# Mutating a minibinder against a DNA binding protein

The target is a DNA binding protein: MSKKVSQRFTFPVAKLIFPYIVTPDTEYGEVYQVTICIPTKEQADELVAKMESKDARLKGTIKYTERDGEFLFKVKQKKHVDWMQDGERKSAVMKPIVLTSDNKPYDGPNPWGGSTGEVGILIETQKGARGKGTITALRLRGVRLHEIVSGGDGEDDPLFGGGFTEEEDKPEDVFGEDFDDEDAPI

The starting binder is: QALSEDEALAELRRLAREYGGELMRIALDQFRVAQDLMKPGSSSVIEVEITLSDGSEVTFEIPIRRPQ

Predicted complex (target, then binder):
């Protein structure tokens, strides 16, 4: 029996901002990430309830941020993940799957903020420091883009790339990656 | 024509024997997330990148299908 929760979840079609899904954000290492904008608290709370219903250990651990009347879920995945196997460090690249609305591989650059899509994640928990508490990570694993916004099609959106309302990032690797020691040999 | 889910899984198992069971877990989760995103009955290809012990990167394309 695993001590770690690992559950898939797919967000509904939503507005995406800061979509580093093709090339990673490099400010704090190489991190694929996107922020999912849910327009109402009711919808955000329903999504939290759906995610938490997947396992009792998730109860009370799924969070979102309210900003400018929107309800934001930030999902991340470090590009490089490491683990120990038989005393040797192994690694992999965790690039998210990016699809077009007709299920073809997306072969373009990072879309601009204001694009819409469905985001697929892996919800993972692990024990906190010293085995206390539960730390939950929303790991970005895939996106199916619906409407794509680019500079050539529309006006620049100041929300892409931050602006005055940009929050201080808390690197998820402090809580998720360093504590991901699941061993599942086949 | 797209490879079957079984053929894609066999390729992932081959990689897991060389790079360990954690790679297999990661790849299976990626595969399942992609299926969840796709329209039923559609096909696509996912890309798995592996960093070898010497730091080099290897990329595998794995065909995927969402069942009806």
């Amino acid at each position: 029996m695993s001590k770690k929760v690992s559950q898939r979840f797919t967000f509904p079609v939503a507005k995406l901002i800061f979509p580093y899904i093709v090339t990673p954000d490099t400010e704090y290492g190489e991190v694929y990430q996107v922020t999912i904008c849910i327009p109402t608290k009711e919808q955000a709370d329903e999504l939290v309830a759906k995610m938490e219903s997947k396992d009792a250990r998730l109860k009370g651990t799924i969070k979102y941020t309210e900003r400018d009347g929107e309800f934001l879920f930030k999902v991340k995945q470090k590009k490089h993940v490491d683990w120990m196997q038989d005393g040797e460090r192994k690694s992999a690249v965790m690039k998210p799957i990016v699809l077009t609305s007709d299920n073809k591989p997306y072969d373009g650059p990072n879309p601009w903020g204001g694009s819409t899509g469905e985001v697929g994640i892996l919800i993972e928990t692990q024990k906190g420091a010293r085995g206390k508490g539960t730390i939950t990570a929303l790991r970005l694993r895939g996106v199916r883009l619906h409407e794509i916004v680019s500079g050539g099609d529309g006006e620049d959106d100041p929300l892409f790339g931050g602006g005055f309302t940009e929050e201080e990032d808390k690197p998820e690797d402090v809580f998720g990656e360093d504590f991901d020691d699941e061993d599942a040999p086949i | 024509q797209a490879l079957s889910e079984d053929e894609a899984l066999a390729e992932l198992r081959r990689l897991a024997r060389e790079y360990g069971g954690e790679l297999m877990r990661i790849a299976l989760d990626q595969f399942r997330v992609a299926q969840d995103l796709m329209k039923p009955g559609s096909s696509s290809v996912i890309e798995v990148e592996i960093t070898l012990s010497d730091g080099s990167e290897v990329t595998f394309e794995i065909p995927i299908r969402r069942p009806q």

All structures and binding changes here are computed predictions, not measurements.

## The strand and helix 2

In the binder's first strand, S44 hydrogen-bonds to target N103, V45 grazes target P105, and E47 pairs with target K95. Do S44G, V45R and E47R bring stronger predicted binding?

Yes, much stronger, and this mutant becomes the parent for further mutations. R47 lies against target P105 and forms a salt bridge with target D107, while R45 pairs backbones with target N103. The strand seems better anchored, though no mutation can be credited alone.

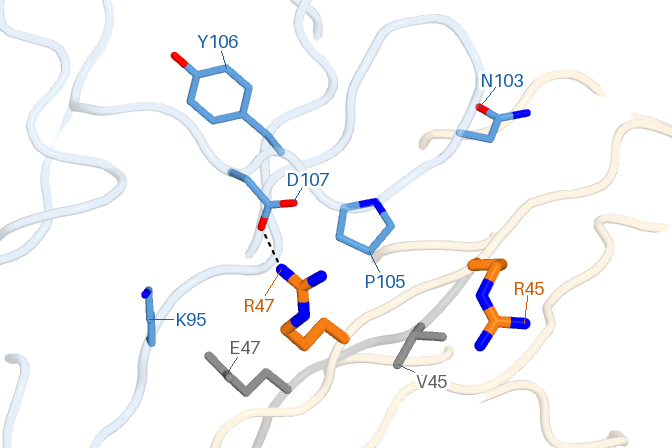
E47R and V45R near target K95, N103, P105 and D107, with old side chains gray, new ones orange and target residues blue. These views use one predicted model apiece and draw its polar contacts as dashes; the description keeps to bonds found in a majority of the models.

Binder L23, in helix 2, skims target A92, and loop residue K39 sits near target R144. Do L23P and K39P tighten or loosen the modelled complex?

They tighten it, and both are kept. P23 rests against target W83 and P39 against target R144. Added nonpolar contact and relief of lysine–arginine repulsion may both help.

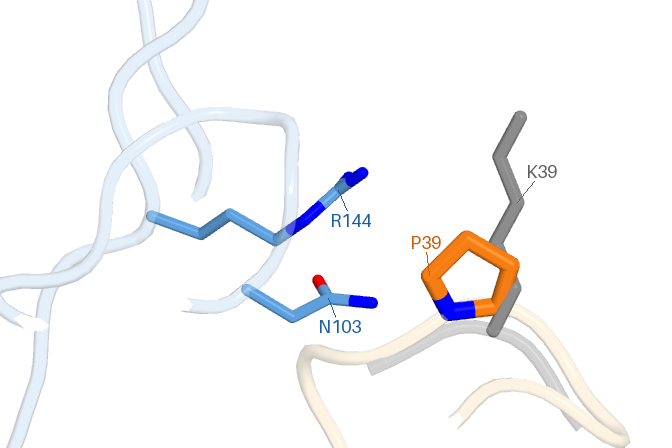
K39P beside target N103 and R144.

Binder R32 leans on target R8, L37 nestles among target E118, V119, G142, V143 and R144, and I50 meets target M94. Are R32F, L37K and I50V expected to make the binder stick better?

No, predicted binding is far worse, and the parent stays. The mutant cannot be placed reliably, so its contacts are unknown. Putting a charge in leucine's snug site is a plausible cause.

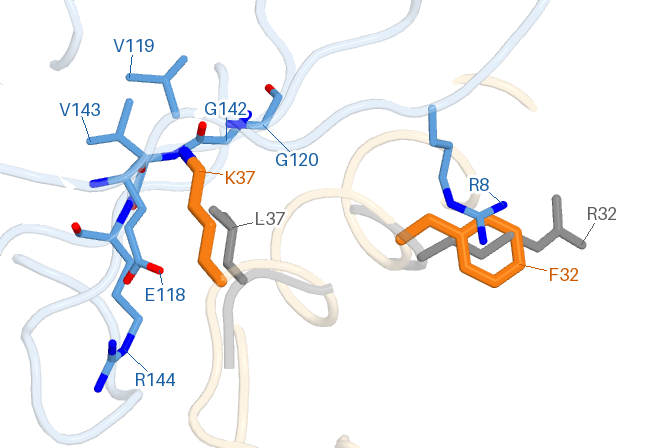
L37K and R32F overlaid on the parent's pose, near target R8, E118, V119 and R144.

Binder R45 touches target N103, K104 and P105; L52 brushes target S91, with which S53 pairs backbones; V58 has no lasting contact. Do R45V, L52F, S53D and V58H strengthen predicted binding?

Yes, and all four enter the parent. V45 keeps the backbone bond without a positive charge beside target K104. F52 covers target W83 and A92, D53 adds a hydrogen bond to target S91, and H58 remains unengaged. Less repulsion and fuller packing probably contribute.

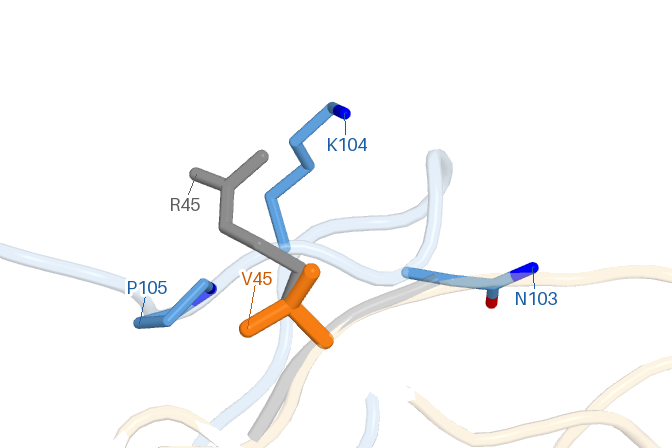
R45V beside target N103, K104 and P105.

Binder D36 forms a salt bridge with target R8, and S42 hydrogen-bonds to target N103. Do D36T and S42D tighten or loosen the computed complex?

Neither; it is about unchanged, and the parent stays. T36 hydrogen-bonds to target T10, D42 retains serine's partner, and binder D29 pairs with target R141. These gains may offset the lost bridge.

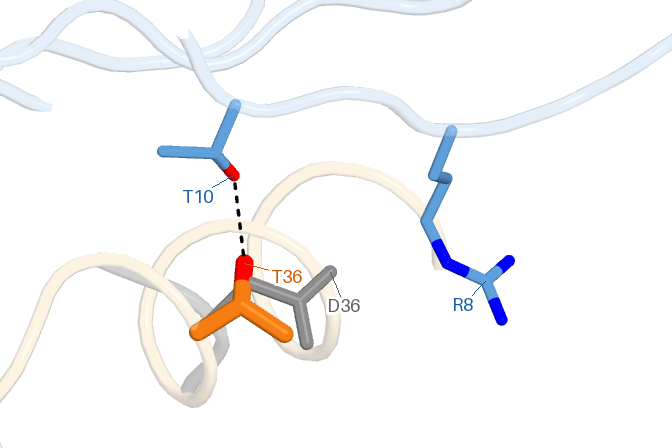
D36T with target R8 and T10.

Binder D29 touches target L122, F52 covers target W83 and A92, and D53 bonds to target S91. Should D29Y, F52L and D53G improve the predicted hold?

No, it stays roughly level, and none is kept. Y29 reaches target R8, L122 and P185, while L52 makes only glancing contact and G53 retains just the backbone pairing. Gains on the helix may balance losses at the strand's end.

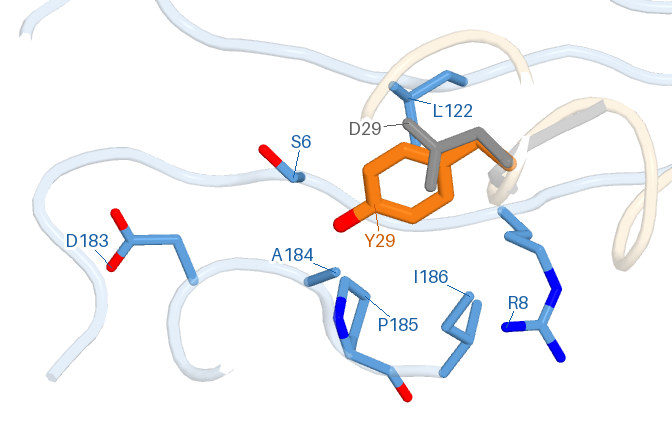
D29Y among target R8, L122 and P185.

Along the binder's strand, I46 touches target I97, R47 and E49 form salt bridges with target D107 and K95 respectively, and T51 pairs backbones with target V93. Do I46Y, R47E, E49T and T51E bring stronger predicted binding?

No, it weakens greatly, and the parent stands. Y46 and E51 preserve the old contacts, but both salt bridges vanish. Their loss is a likely cause, perhaps compounded by repulsion between E47 and target D107.

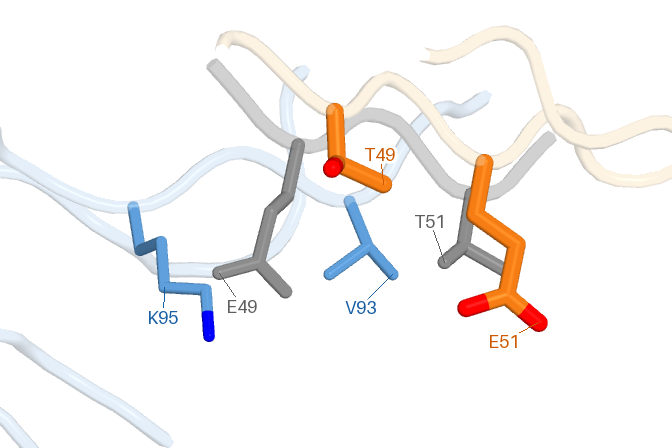
T51E and E49T near target V93 and K95.

## Around the target's R144, M94 and R8

Binder L37 occupies the site between target E118 and R144, and I50 rests on target M94. In the model, do L37Y and I50W tighten or loosen the complex?

They loosen it and are dropped. Y37 gains target T10, L99 and G120 and hydrogen-bonds to the backbone of target V143, but loses target V119; W50 keeps isoleucine's partner. The contacts do not explain the decline, though the rings may be too bulky.

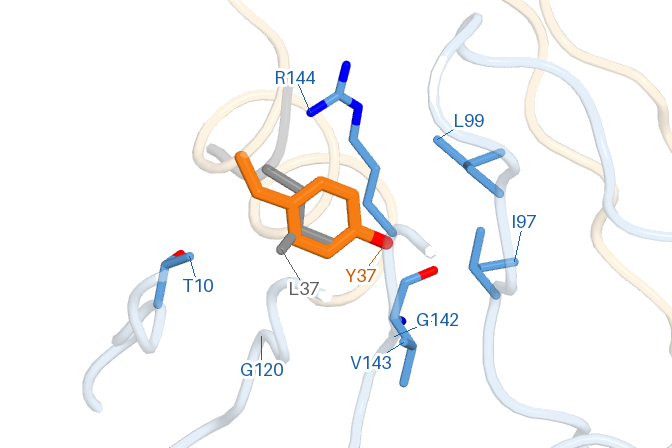
L37Y among target T10, L99, G120, V143 and R144.

Binder R25 skims target E124, D36 pairs with target R8, R47 with target D107, and I50 meets target M94. Are R25K, D36S, R47M and I50T expected to help the binder stick?

No, predicted binding worsens, and the parent remains. M47 still touches target P105 and T50 target M94, while K25 and S36 make only faint contact. Losing the salt bridges probably matters, even though binder D29 takes over target R8.

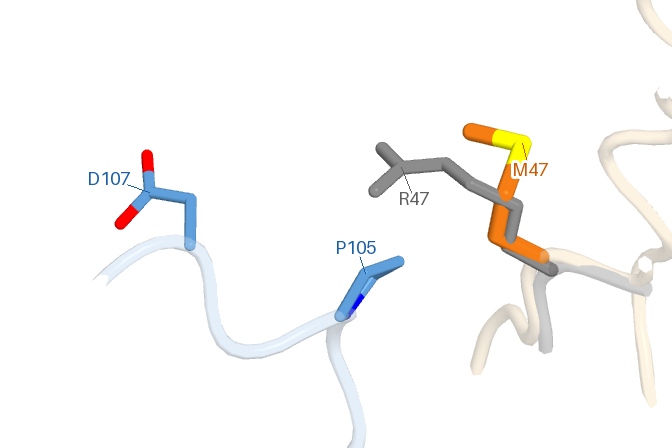
R47M beside target P105 and D107.

Binder E18 grazes target Q85, to which G20's backbone bonds. V33 sits against target R8, G120 and R141, next to L37's site. Do E18Q, G20V, V33N and L37T strengthen predicted binding?

No, it falls below the parent's. Q18 disengages and V20 bonds to target W83 instead. N33 and T37 gain hydrogen bonds to target I121 and R144 respectively, but T37 loses target V119, G142 and V143. Polar bonds seem a poor substitute for nonpolar fit here.

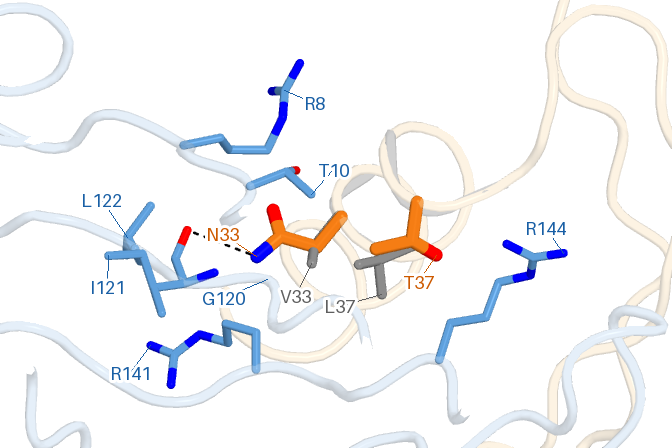
L37T and V33N near target R8, G120, I121, R141 and R144.

Binder E22 lies against target V81 and W83, R32 against target R8, and R47 pairs with target D107. Do E22M, R32Q and R47E tighten or loosen the modelled complex?

They loosen it, so the parent stays. M22 touches target W83 and P185, and Q32 keeps its contact without the like charge. E47 retains target P105 but loses the salt bridge, again suggesting that arginine matters there.

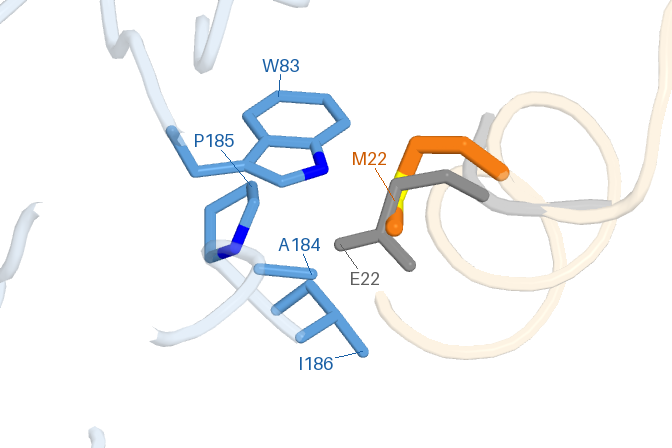
E22M near target W83 and P185, with the parent overlaid on the mutant's pose.

Binder I26 contacts target V81 and M94, and T51 pairs backbones with target V93. Do I26W and T51F make the binder stick better in the model?

No, predicted binding stays about where it was, and neither is kept. W26 additionally reaches target Q77 and R141, and F51 leans on target V93, while binder D53 loses a hydrogen bond to target S91. The larger side chains appear tolerated, without net benefit.

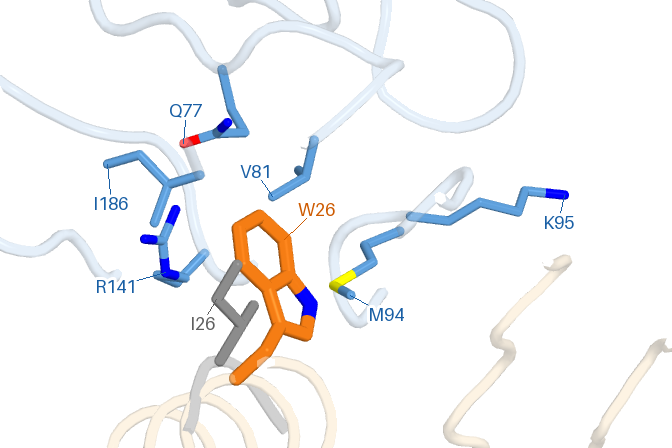
I26W among target Q77, V81, M94 and R141.

Binder Y19, in helix 1, bonds through its backbone to target W83, and L37 fills its site beside target E118. Do Y19N and L37D bring stronger predicted binding?

No, it weakens sharply, and both are discarded. No dependable arrangement of the complex emerges. Aspartate is costly to bury and could repel target E118, although Y19N may share the blame.

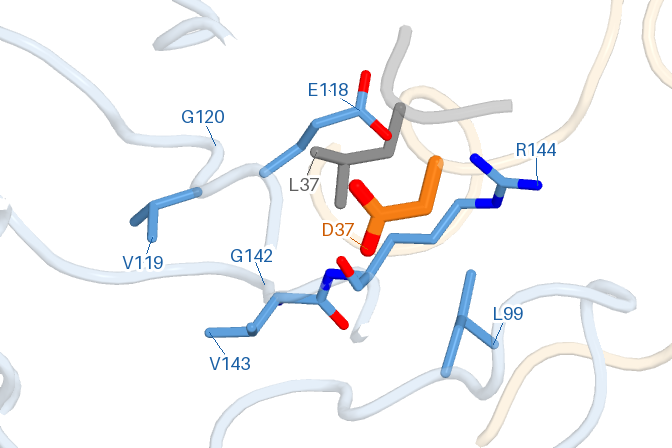
L37D overlaid on the parent's pose, among target E118, V119, G142 and R144.

Binder Q30 touches target I97 and hydrogen-bonds to the backbone of target K95; L37 sits by target V119 and G142, and I50 by target M94. Do Q30N, L37K and I50V tighten or loosen the computed complex?

They loosen it greatly, leaving the parent in place. The shorter N30 loses the hydrogen bond, K37 loses target G142 while touching positively charged target R144, and V50 keeps its partner. L37K and I50V have now fared badly together twice; lysine is the likelier cause, but neither is tested alone.

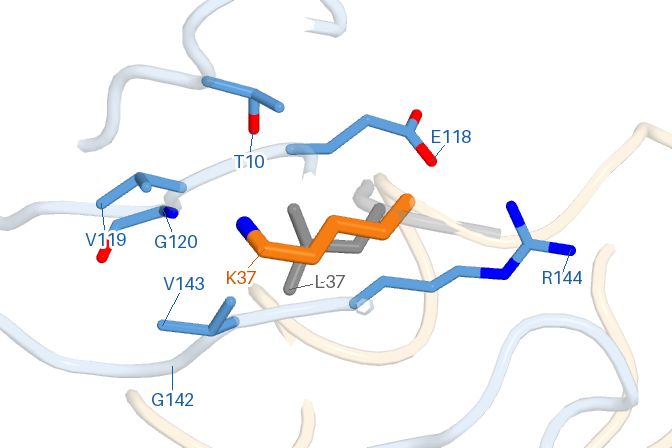
L37K among target T10, E118, V119, V143 and R144.

## The connecting loop and the flanking helix and strand

Binder R25 and V48 lightly contact target E124 and I97 respectively, loop residue M38 rests on target N103, and T51 pairs with target V93. Are R25M, M38D, V48W and T51E expected to improve binding?

No, the prediction is far worse, and the parent stays. M25 disengages, D38 hydrogen-bonds to target N103, W48 meets target M94, and E51 keeps its backbone pairing. Binder L37 loses target V119 and G142, and binder S43 its bond to target N103, suggesting that the new charge or bulk unsettles this region.

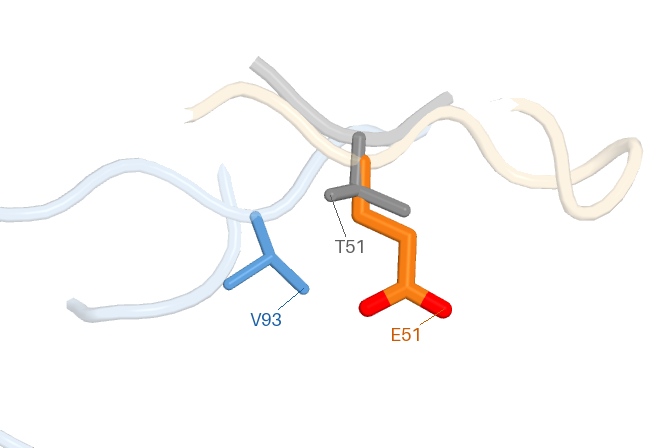
T51E beside target V93.

Binder D29 touches target L122, V33 fits against target R8, G120 and R141, and I50 meets target M94. Do D29N, V33S and I50R give stronger predicted binding than the parent's?

No, it weakens, and they are dropped. N29 shifts to target I186, S33 only grazes target R141, and R50 finds no stable partner. Lost nonpolar packing is the likely reason.

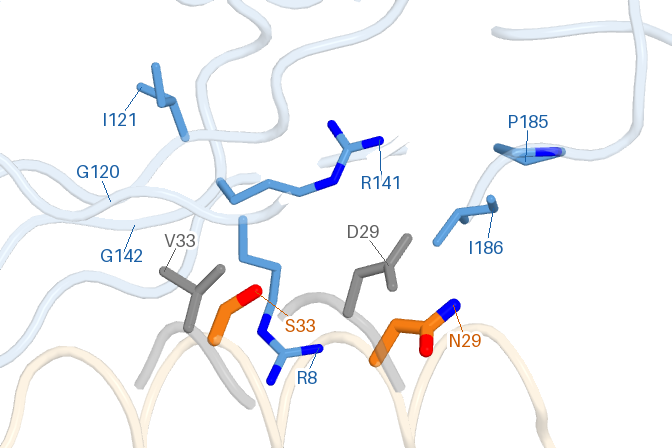
V33S and D29N near target R8, G120, R141 and I186.

## The whole interface

The best design is the fourth mutant, predicted to bind far better than the start. It carries L23P, K39P, S44G, E47R, L52F, S53D and V58H, with valine restored at position 45.

Its sequence is: QALSEDEALAELRRLAREYGGEPMRIALDQFRVAQDLMPPGSSGVIRVEITFDDGSEHTFEIPIRRPQ

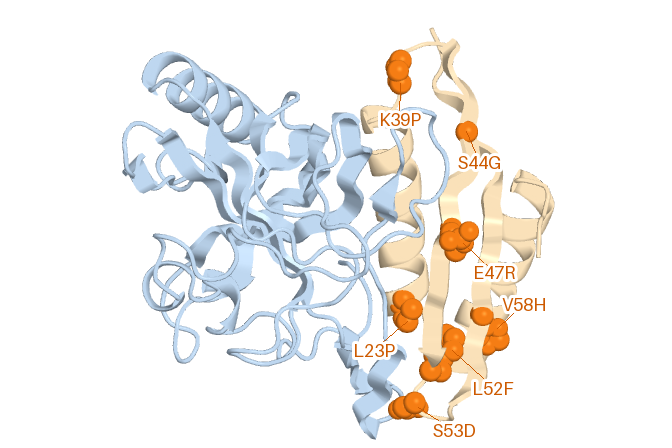
The final complex, with the target pale blue, the binder pale orange and side chains that differ from the start as orange spheres.

Because mutations come in groups, preferences at single positions are inferences. On the binder's helix 2, the predictions favor medium-sized nonpolar side chains: V33 against target G120 and R141, and especially L37 between target E118 and R144. Binder Q30 supplies a hydrogen bond to the target's backbone, while P23 and F52 cover target W83.

Along the binder's strand, they favor backbone pairing from positions 45, 51 and 53 to target N103, V93 and S91, nonpolar I50 against target M94, and complementary charges: R47 for target D107 and E49 for target K95. Neutral residues at binder positions 39 and 45 avoid nearby positive charges.

The predictions disfavor mutants with charged, polar or aromatic residues at binder position 37, polar ones at 33 or 50, glutamate at 51, or no arginine at 47. Extra contacts from bulkier side chains do not by themselves improve predicted binding.